The target is a CENP-V/GFA domain-containing protein from Rhodobacterales.

Target sequence: MKGQCLCGAVTVEIEPAQQVLGACHCAMCRKWTSGPLMAVHTTQPIRAEGPVKTYASSQWAERAFCPECGSSLWYAFTAEGAHKGHCFVSAGLFEGTRDLPLSSEVYIDSKPAGYAFAGDHVRLTEAQMMAAAADGMSMGSTGSEGEQQ

Starting minibinder: GYEEDRREARRLLERVLALKRKARKSSGKEKRRLKKEIEKLMRMVIDLNDKNPLKSEQQFRAIMHFFMDQ

Modelled complex:
């Protein structure tokens, strides 16, 4: 899937992990984009050309943008380990995401009251995401979901 | 072992959530102190996750998303 920033100076090629959109309503994403970060998840390397600039938004992640036009490009987990190289890539960079379904909204308790997305998909609060993260952390090595699988 | 690591990860994440709630009500030096504590605990969670790799894409996404508001 190939796309570009608003001015065209950055081109981005990705292989989405799933053919779905996710929306993040957290305060940092809303400060960055004025709305939720609408993204596709990748686990394969992003192929980008042009002037990409990054901001280390935490000890474990960076946010990429075009310095020419300001387009948000991706959020990347940069901490060493199993999470490294996982990215949430701005869906608006790609025409190919136009028909993808919205499969999840996260930080729904941080969403401004003035709008809502349609659809019957998963909507998670911060506490529900903490619980999901804890379950993933707590599954262990025998296939992480071993007992249920 | 893995069972203990499982309980520890949950305990750390519950602590992080409580500290985030407190930090949102705080300002100045106290807020900065709470954010540093949160960062320390989040690093410990990352290290435990690296020790116990996840299988589920949905669980992996949940962890990555939880970390986005840091």
């Amino acid at each position: 899937m190939k796309g570009q920033c608003l001015c065209g100076a950055v081109t981005v090629e990705i292989e989405p992990a799933q053919q779905v959109l996710g929306a993040c309503h957290c305060a940092m994403c809303r400060k960055w984009t004025s709305g939720p970060l609408m993204a596709v998840h990748t686990t394969q390397p992003i192929r980008a050309e042009g002037p990409v600039k990054t901001y280390a938004s935490s000890q474990w992640a960076e946010r990429a943008f075009c310095p020419e036009c300001g387009s948000s490009l991706w959020y990347a987990f940069t901490a060493e380990g199993a999470h490294k190289g996982h990215c949430f890539v701005s869906a608006g960079l790609f025409e190919g995401t136009r028909d993808l379904p919205l499969s999840s909204e996260v930080y729904i308790d941080s969403k401004p009251a003035g709008y809502a997305f349609a659809g019957d998909h998963v909507r998670l609060t911060e506490a529900q995401m903490m619980a999901a993260a804890a379950d993933g952390m707590s599954m262990g090595s025998t296939g992480s979901e071993g007992e249920q699988q | 072992g893995y069972e203990e690591d499982r309980r520890e990860a949950r305990r750390l994440l519950e602590r992080v959530l409580a500290l985030k709630r407190k930090a949102r009500k705080s300002s100045g030096k106290e807020k900065r102190r709470l954010k540093k504590e949160i960062e320390k605990l989040m690093r410990m969670v990352i290290d435990l996750n690296d020790k116990n790799p996840l299988k589920s894409e949905q669980q992996f996404r949940a962890i990555m998303h939880f970390f986005m508001d840091q």

All structures and effects on binding described here are computed predictions, not measurements.

## Mutant 1: R24V+E57S

Binder R24, in helix 1, forms a salt bridge with target E126, and binder E57, in helix 3, hydrogen-bonds to target H41. Replacing both is computed to be unfavorable. Neither new side chain keeps a steady contact, probably because both are too short to reach.

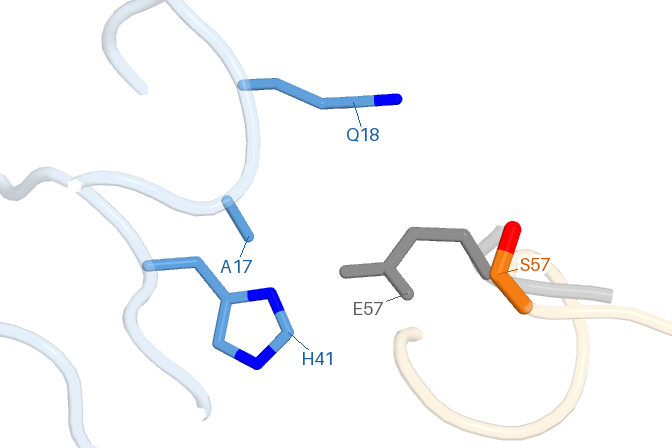
E57S near target Q18 and H41, with the old side chain gray, the new one orange and target residues blue. Dashes in these pictures mark polar contacts in a single prediction; the description keeps to bonds found in a majority of the models.

## Mutant 2: R10I+S56R

R10, in binder helix 1, rests on target A134 and pairs with D135; the binder's loop residue S56 has no steady partner. The mutant is predicted to impair binding severely. No reliable complex emerges, so loss of the salt bridge is only a possible cause.

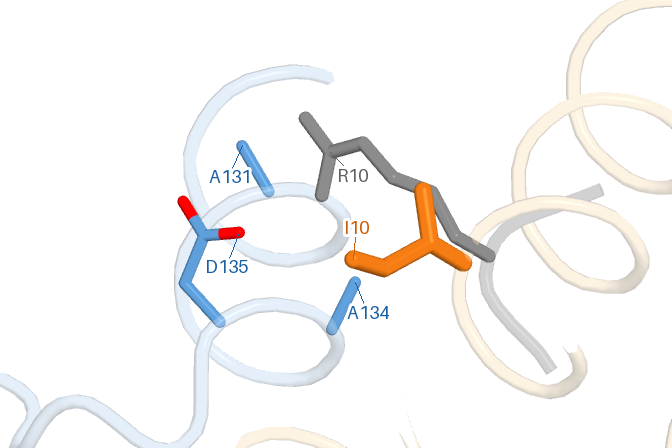
R10I beside target A131, A134 and D135.

## Mutant 3: K55T+F67I

Binder K55, in the loop, makes no lasting contact, whereas F67 in helix 3 lies against target W60 and F77. These replacements are computed to be strongly unfavorable. The binder cannot be placed with confidence; β-branched isoleucine may suit this helical position and its aromatic neighbors poorly.

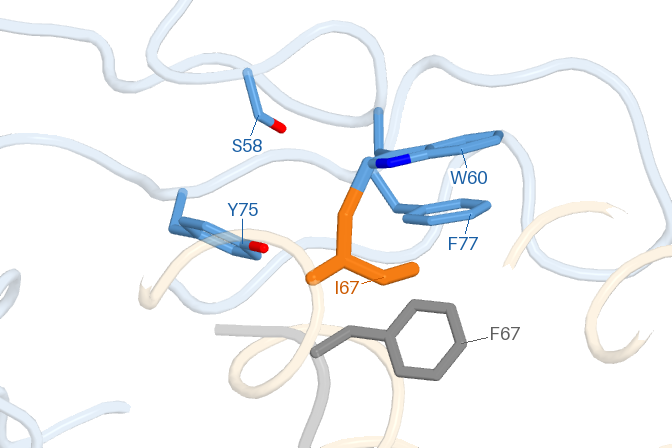
F67I among target W60, Y75 and F77.

## Mutant 4: K20G+F67M

K20, in binder helix 1, bonds to target Y107 and E126, while binder F67 meets target W60 and F77. The modelled interface deteriorates. Methionine preserves the contacts of phenylalanine, so suspicion falls on glycine, which loses both polar links and may loosen the helix.

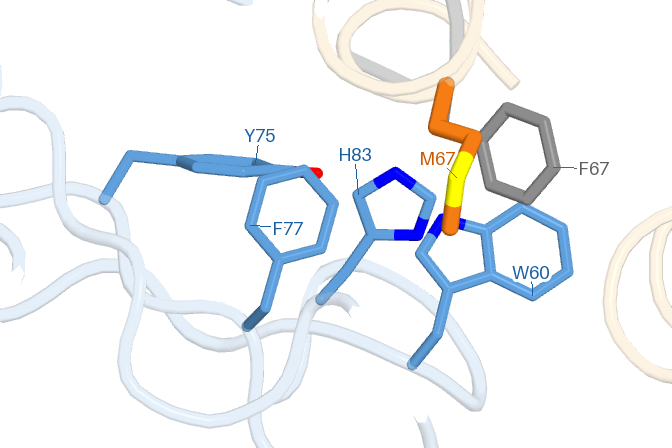
F67M with target W60, Y75 and F77.

## Mutant 5: A62S+I63L

In binder helix 3, A62 touches target A132, and I63 touches target H83 and A133. The pair is expected to enhance affinity greatly, and this mutant becomes the parent. Serine spans target A132 and A133, while leucine keeps only A133. The helix may seat better against these small residues, though the modest contact changes hardly explain so large a gain.

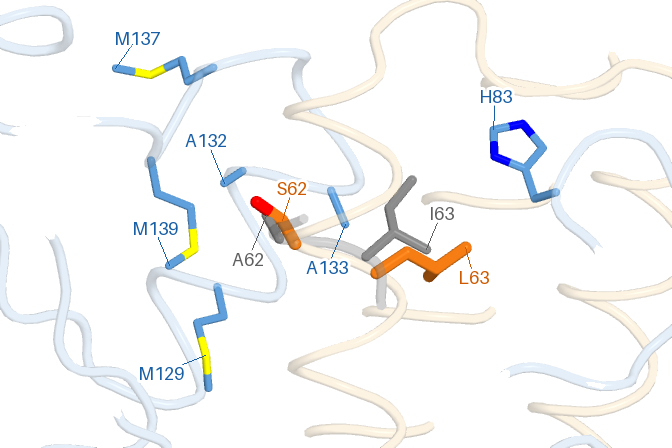
A62S+I63L near target H83, A132 and A133.

## Mutant 6: E57D+F66L

In the parent's helix 3, E57 grazes target H41 and T43, and F66 lies against target E126 and M130. The modelled interface deteriorates sharply. Aspartate makes no steady contact, leucine trades target E126 for M129, and binder L13 and E14 leave target M130. A smaller residue at position 66 may disturb the surrounding packing.

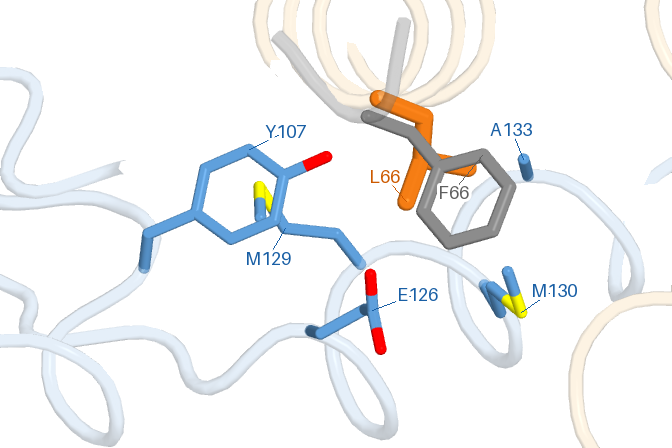
F66L beside target E126, M129 and M130.

## Mutant 7: R6V+R61S

Binder R6, in helix 1, hydrogen-bonds to the backbone of target A133 and A134; R61, in binder helix 3, leans on target F88. The mutant is expected to reduce affinity. Valine touches target M137 and S138 instead, and serine has no steady partner. Lost hydrogen bonds and lost packing could both contribute.

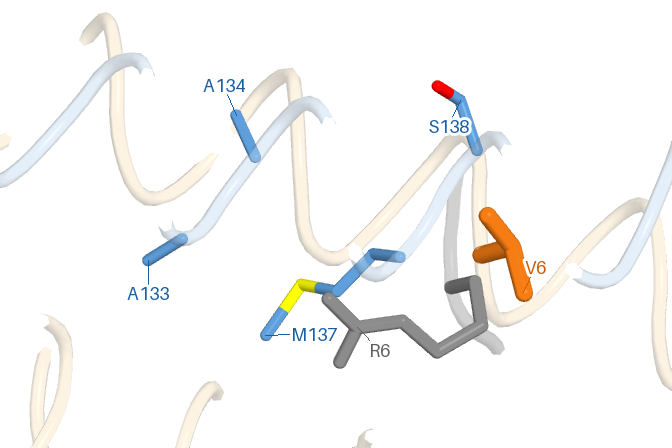
R6V with target A133, A134, M137 and S138.

## Mutant 8: H65W+F67M

In binder helix 3, H65 contacts target F88 and V106, and F67 contacts target W60. The replacements are predicted to improve binding, and both are carried forward. Tryptophan additionally reaches target G22 and C24, while methionine meets target W60 and F77. The larger ring plausibly fills more space, although the flexible methionine may also help.

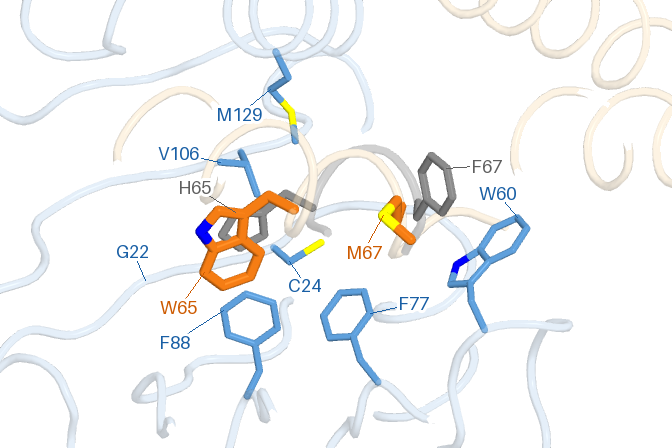
H65W+F67M among target G22, C24, W60, F77 and F88.

## Mutant 9: R61K+L63I

Binder R61 now hydrogen-bonds to target Q18 and H41, and its helix 3 neighbor L63 sits on target A133. The outcome is computed to be unfavorable. Lysine keeps only the bond to Q18, though it packs against target H41 and F88; isoleucine still touches A133. The missing bond or isoleucine's lower helix propensity may be responsible.

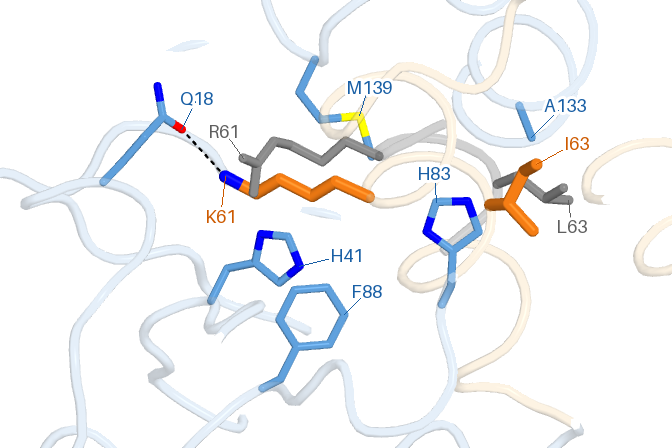
R61K+L63I near target Q18, H41 and A133.

## Mutant 10: N49F+K55F

Neither N49, in binder helix 2, nor K55, in the following loop, steadily contacts the target in the parent. The modelled interface improves, making this mutant the parent. Binder F49 only brushes target H83 and A133, and binder F55 has no stable partner. The benefit may be indirect, as binder R6 gains a salt bridge to target D135.

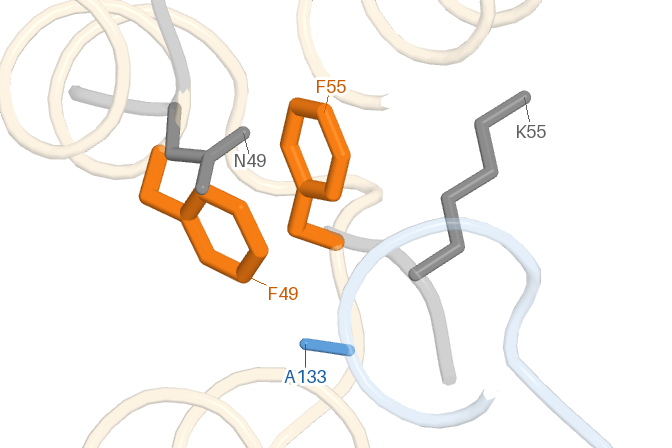
N49F+K55F with target A133.

## Mutant 11: Q58R+Q70M

Binder Q58, in helix 3, hydrogen-bonds to the backbone of target M137, and the binder's terminal Q70 rests on target W60. Predicted binding is essentially unchanged, so the parent stays. Arginine skims target G136 and Q148, and methionine retains W60, suggesting that neither glutamine is essential.

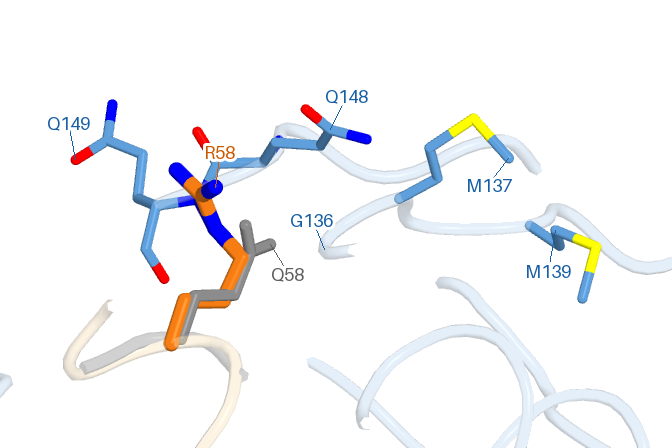
Q58R near target G136, M137 and Q148.

## Mutant 12: E57S+Q70F

E57, at the start of binder helix 3, now lacks a steady partner, while binder Q70 touches target W60. The pair is computed to be neutral and is not kept. Serine stays unengaged and phenylalanine keeps W60; an aromatic ring may add little at a mobile chain end.

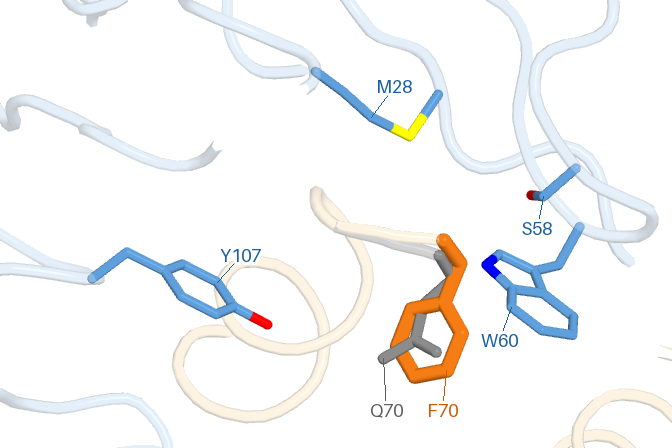
Q70F beside target M28, W60 and Y107.

## Mutant 13: E39R+Q59E

E39, in binder helix 2, hydrogen-bonds to target Q59. The binder's own Q59, in helix 3, bonds to the backbone of target A133 and A134. The replacements are predicted to impair binding. Arginine makes only glancing contacts, and glutamate retains just target G136. Unlike glutamine, glutamate cannot donate hydrogen bonds to backbone carbonyls, which probably contributes.

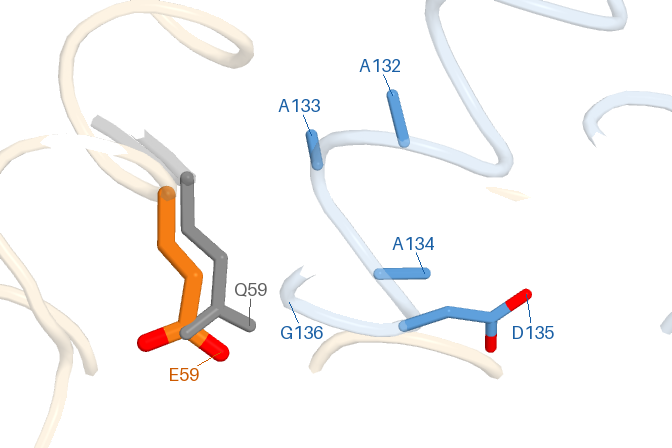
Binder Q59E near target A133, A134 and G136.

## Mutant 14: D50K+F66W

Binder D50, in helix 2, bonds to the backbone of target A82; F66, in binder helix 3, covers target E126, M129 and M130. The mutant is expected to reduce affinity. Tryptophan keeps that packing and adds a hydrogen bond to the E126 backbone, whereas lysine shifts to target E80 and G81. Losing the A82 bond may outweigh any gain, or the larger ring may fit less well.

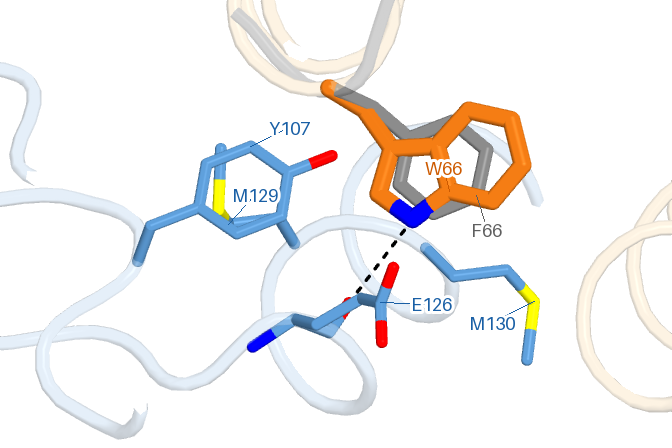
F66W with target Y107, E126, M129 and M130.

## Mutant 15: Q59S+F66I

In binder helix 3, Q59 bonds to target A133 and A134, and F66 lies across target E126, M129 and M130. The modelled interface deteriorates. Serine loses both hydrogen bonds and isoleucine loses E126, suggesting that both side chains lack the necessary reach.

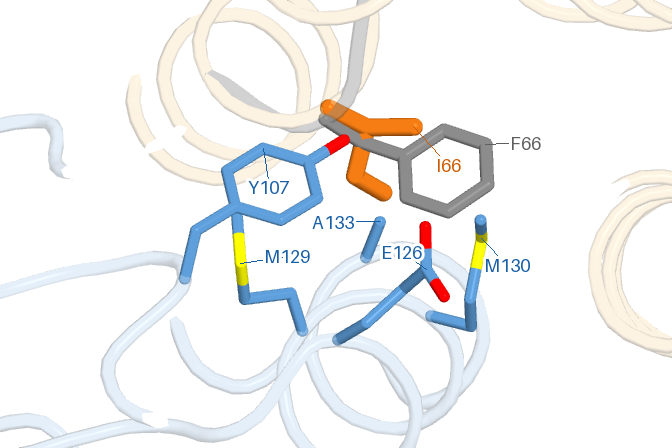
F66I beside target E126, M129 and M130.

## Mutant 16: R61L+S62E

Binder R61 packs against target H41 and F88, and the adjacent helix 3 residue, S62, against target A132 and A133. Expected affinity holds level, and the parent is retained. Both new side chains keep these partners, so packing seems to matter more than charge here.

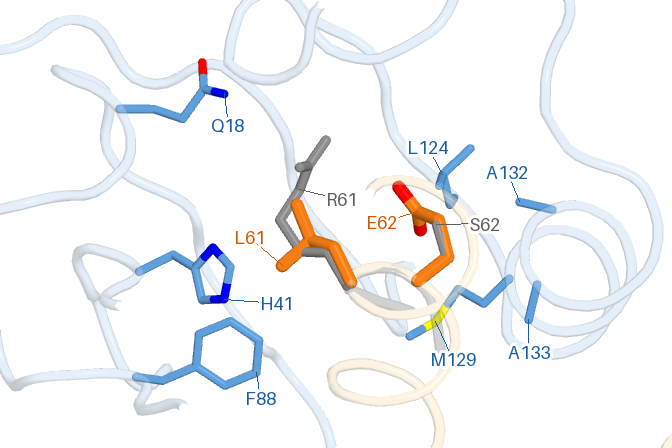
R61L+S62E among target H41, F88, A132 and A133.

## Mutant 17: R10V+M64Y

R10, in binder helix 1, pairs with target D135. M64, in binder helix 3, nestles among target Y75, F77, H86, C87 and F88. The mutant is computed to be highly unfavorable. Valine forfeits the salt bridge, while tyrosine bonds to target H83 but loses Y75 and C87. A rigid ring may fit this pocket poorly, although the two effects cannot be separated.

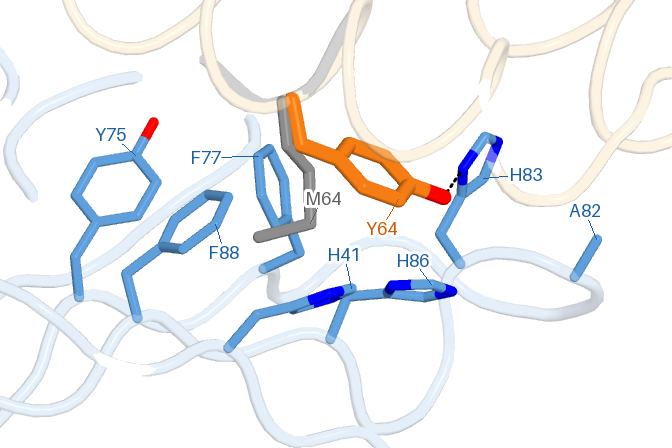
M64Y among target Y75, F77, H83, H86 and F88.

## Mutant 18: R11K+R61E

Binder R11, in helix 1, has no regular contact, and R61, in helix 3, meets target H41 and F88. Predicted binding is about the same, and neither replacement is adopted. Lysine remains unengaged; glutamate keeps both partners and hydrogen-bonds to H41, again suggesting that position 61 needs no positive charge.

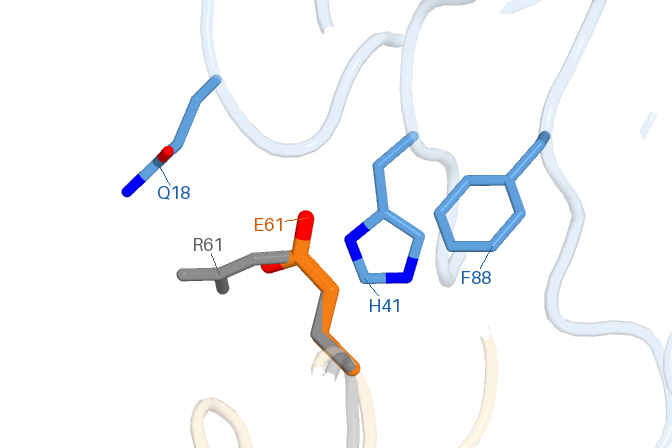
R61E near target Q18, H41 and F88.

## Mutant 19: R10K+S62Y

Binder R10 links helix 1 to target A134 and D135, while S62, in binder helix 3, touches target A132 and A133. The result is computed to be neutral, leaving the parent in place. Lysine preserves the D135 salt bridge, probably the useful feature at position 10. Tyrosine adds target L124 and M137 without evident benefit.

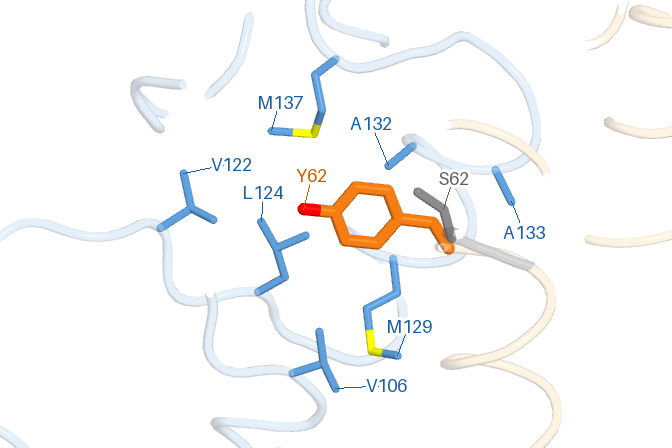
S62Y with target L124, A132, A133 and M137.

## Final design and interface preferences

The best design is mutant 10, which carries N49F+K55F+A62S+I63L+H65W+F67M. It is predicted to bind far better than the start, with a confidently modelled interface.

Final sequence: GYEEDRREARRLLERVLALKRKARKSSGKEKRRLKKEIEKLMRMVIDLFDKNPLFSEQQFRSLMWFMMDQ

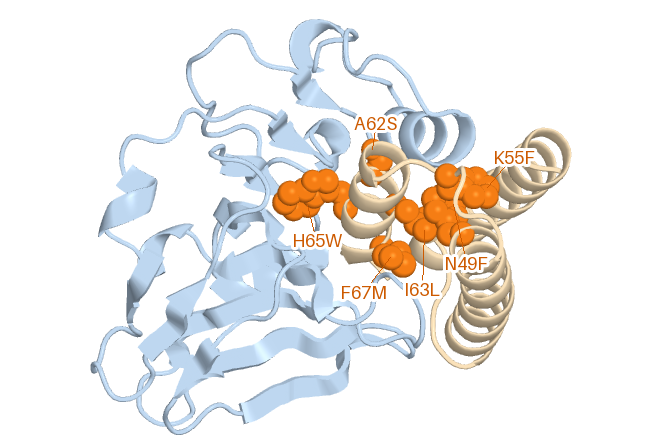
The final complex, with the target pale blue, the binder pale orange and side chains that differ from the start as orange spheres.

The predictions favor a hydrophobic face on binder helix 3: flexible M64 in the aromatic pocket around target Y75, F77 and F88, bulky W65 over target C24 and V106, F66 on target E126, M129 and M130, and M67 against target W60 and F77. They also favor two binder pairs, S62 with L63 beside target A133, and F49 with F55 despite little direct contact.

Around this core, the models prefer positive binder residues at position 10 for target D135 and at 20 and 24 for target E126, with binder D50 and Q59 hydrogen-bonding to the target backbone. Binder positions 58, 61, 62 and 70 accept varied side chains. Judging from paired replacements, the changes to avoid are removal of those polar links, tyrosine at 64, leucine or isoleucine at 66, and isoleucine at 63 or 67.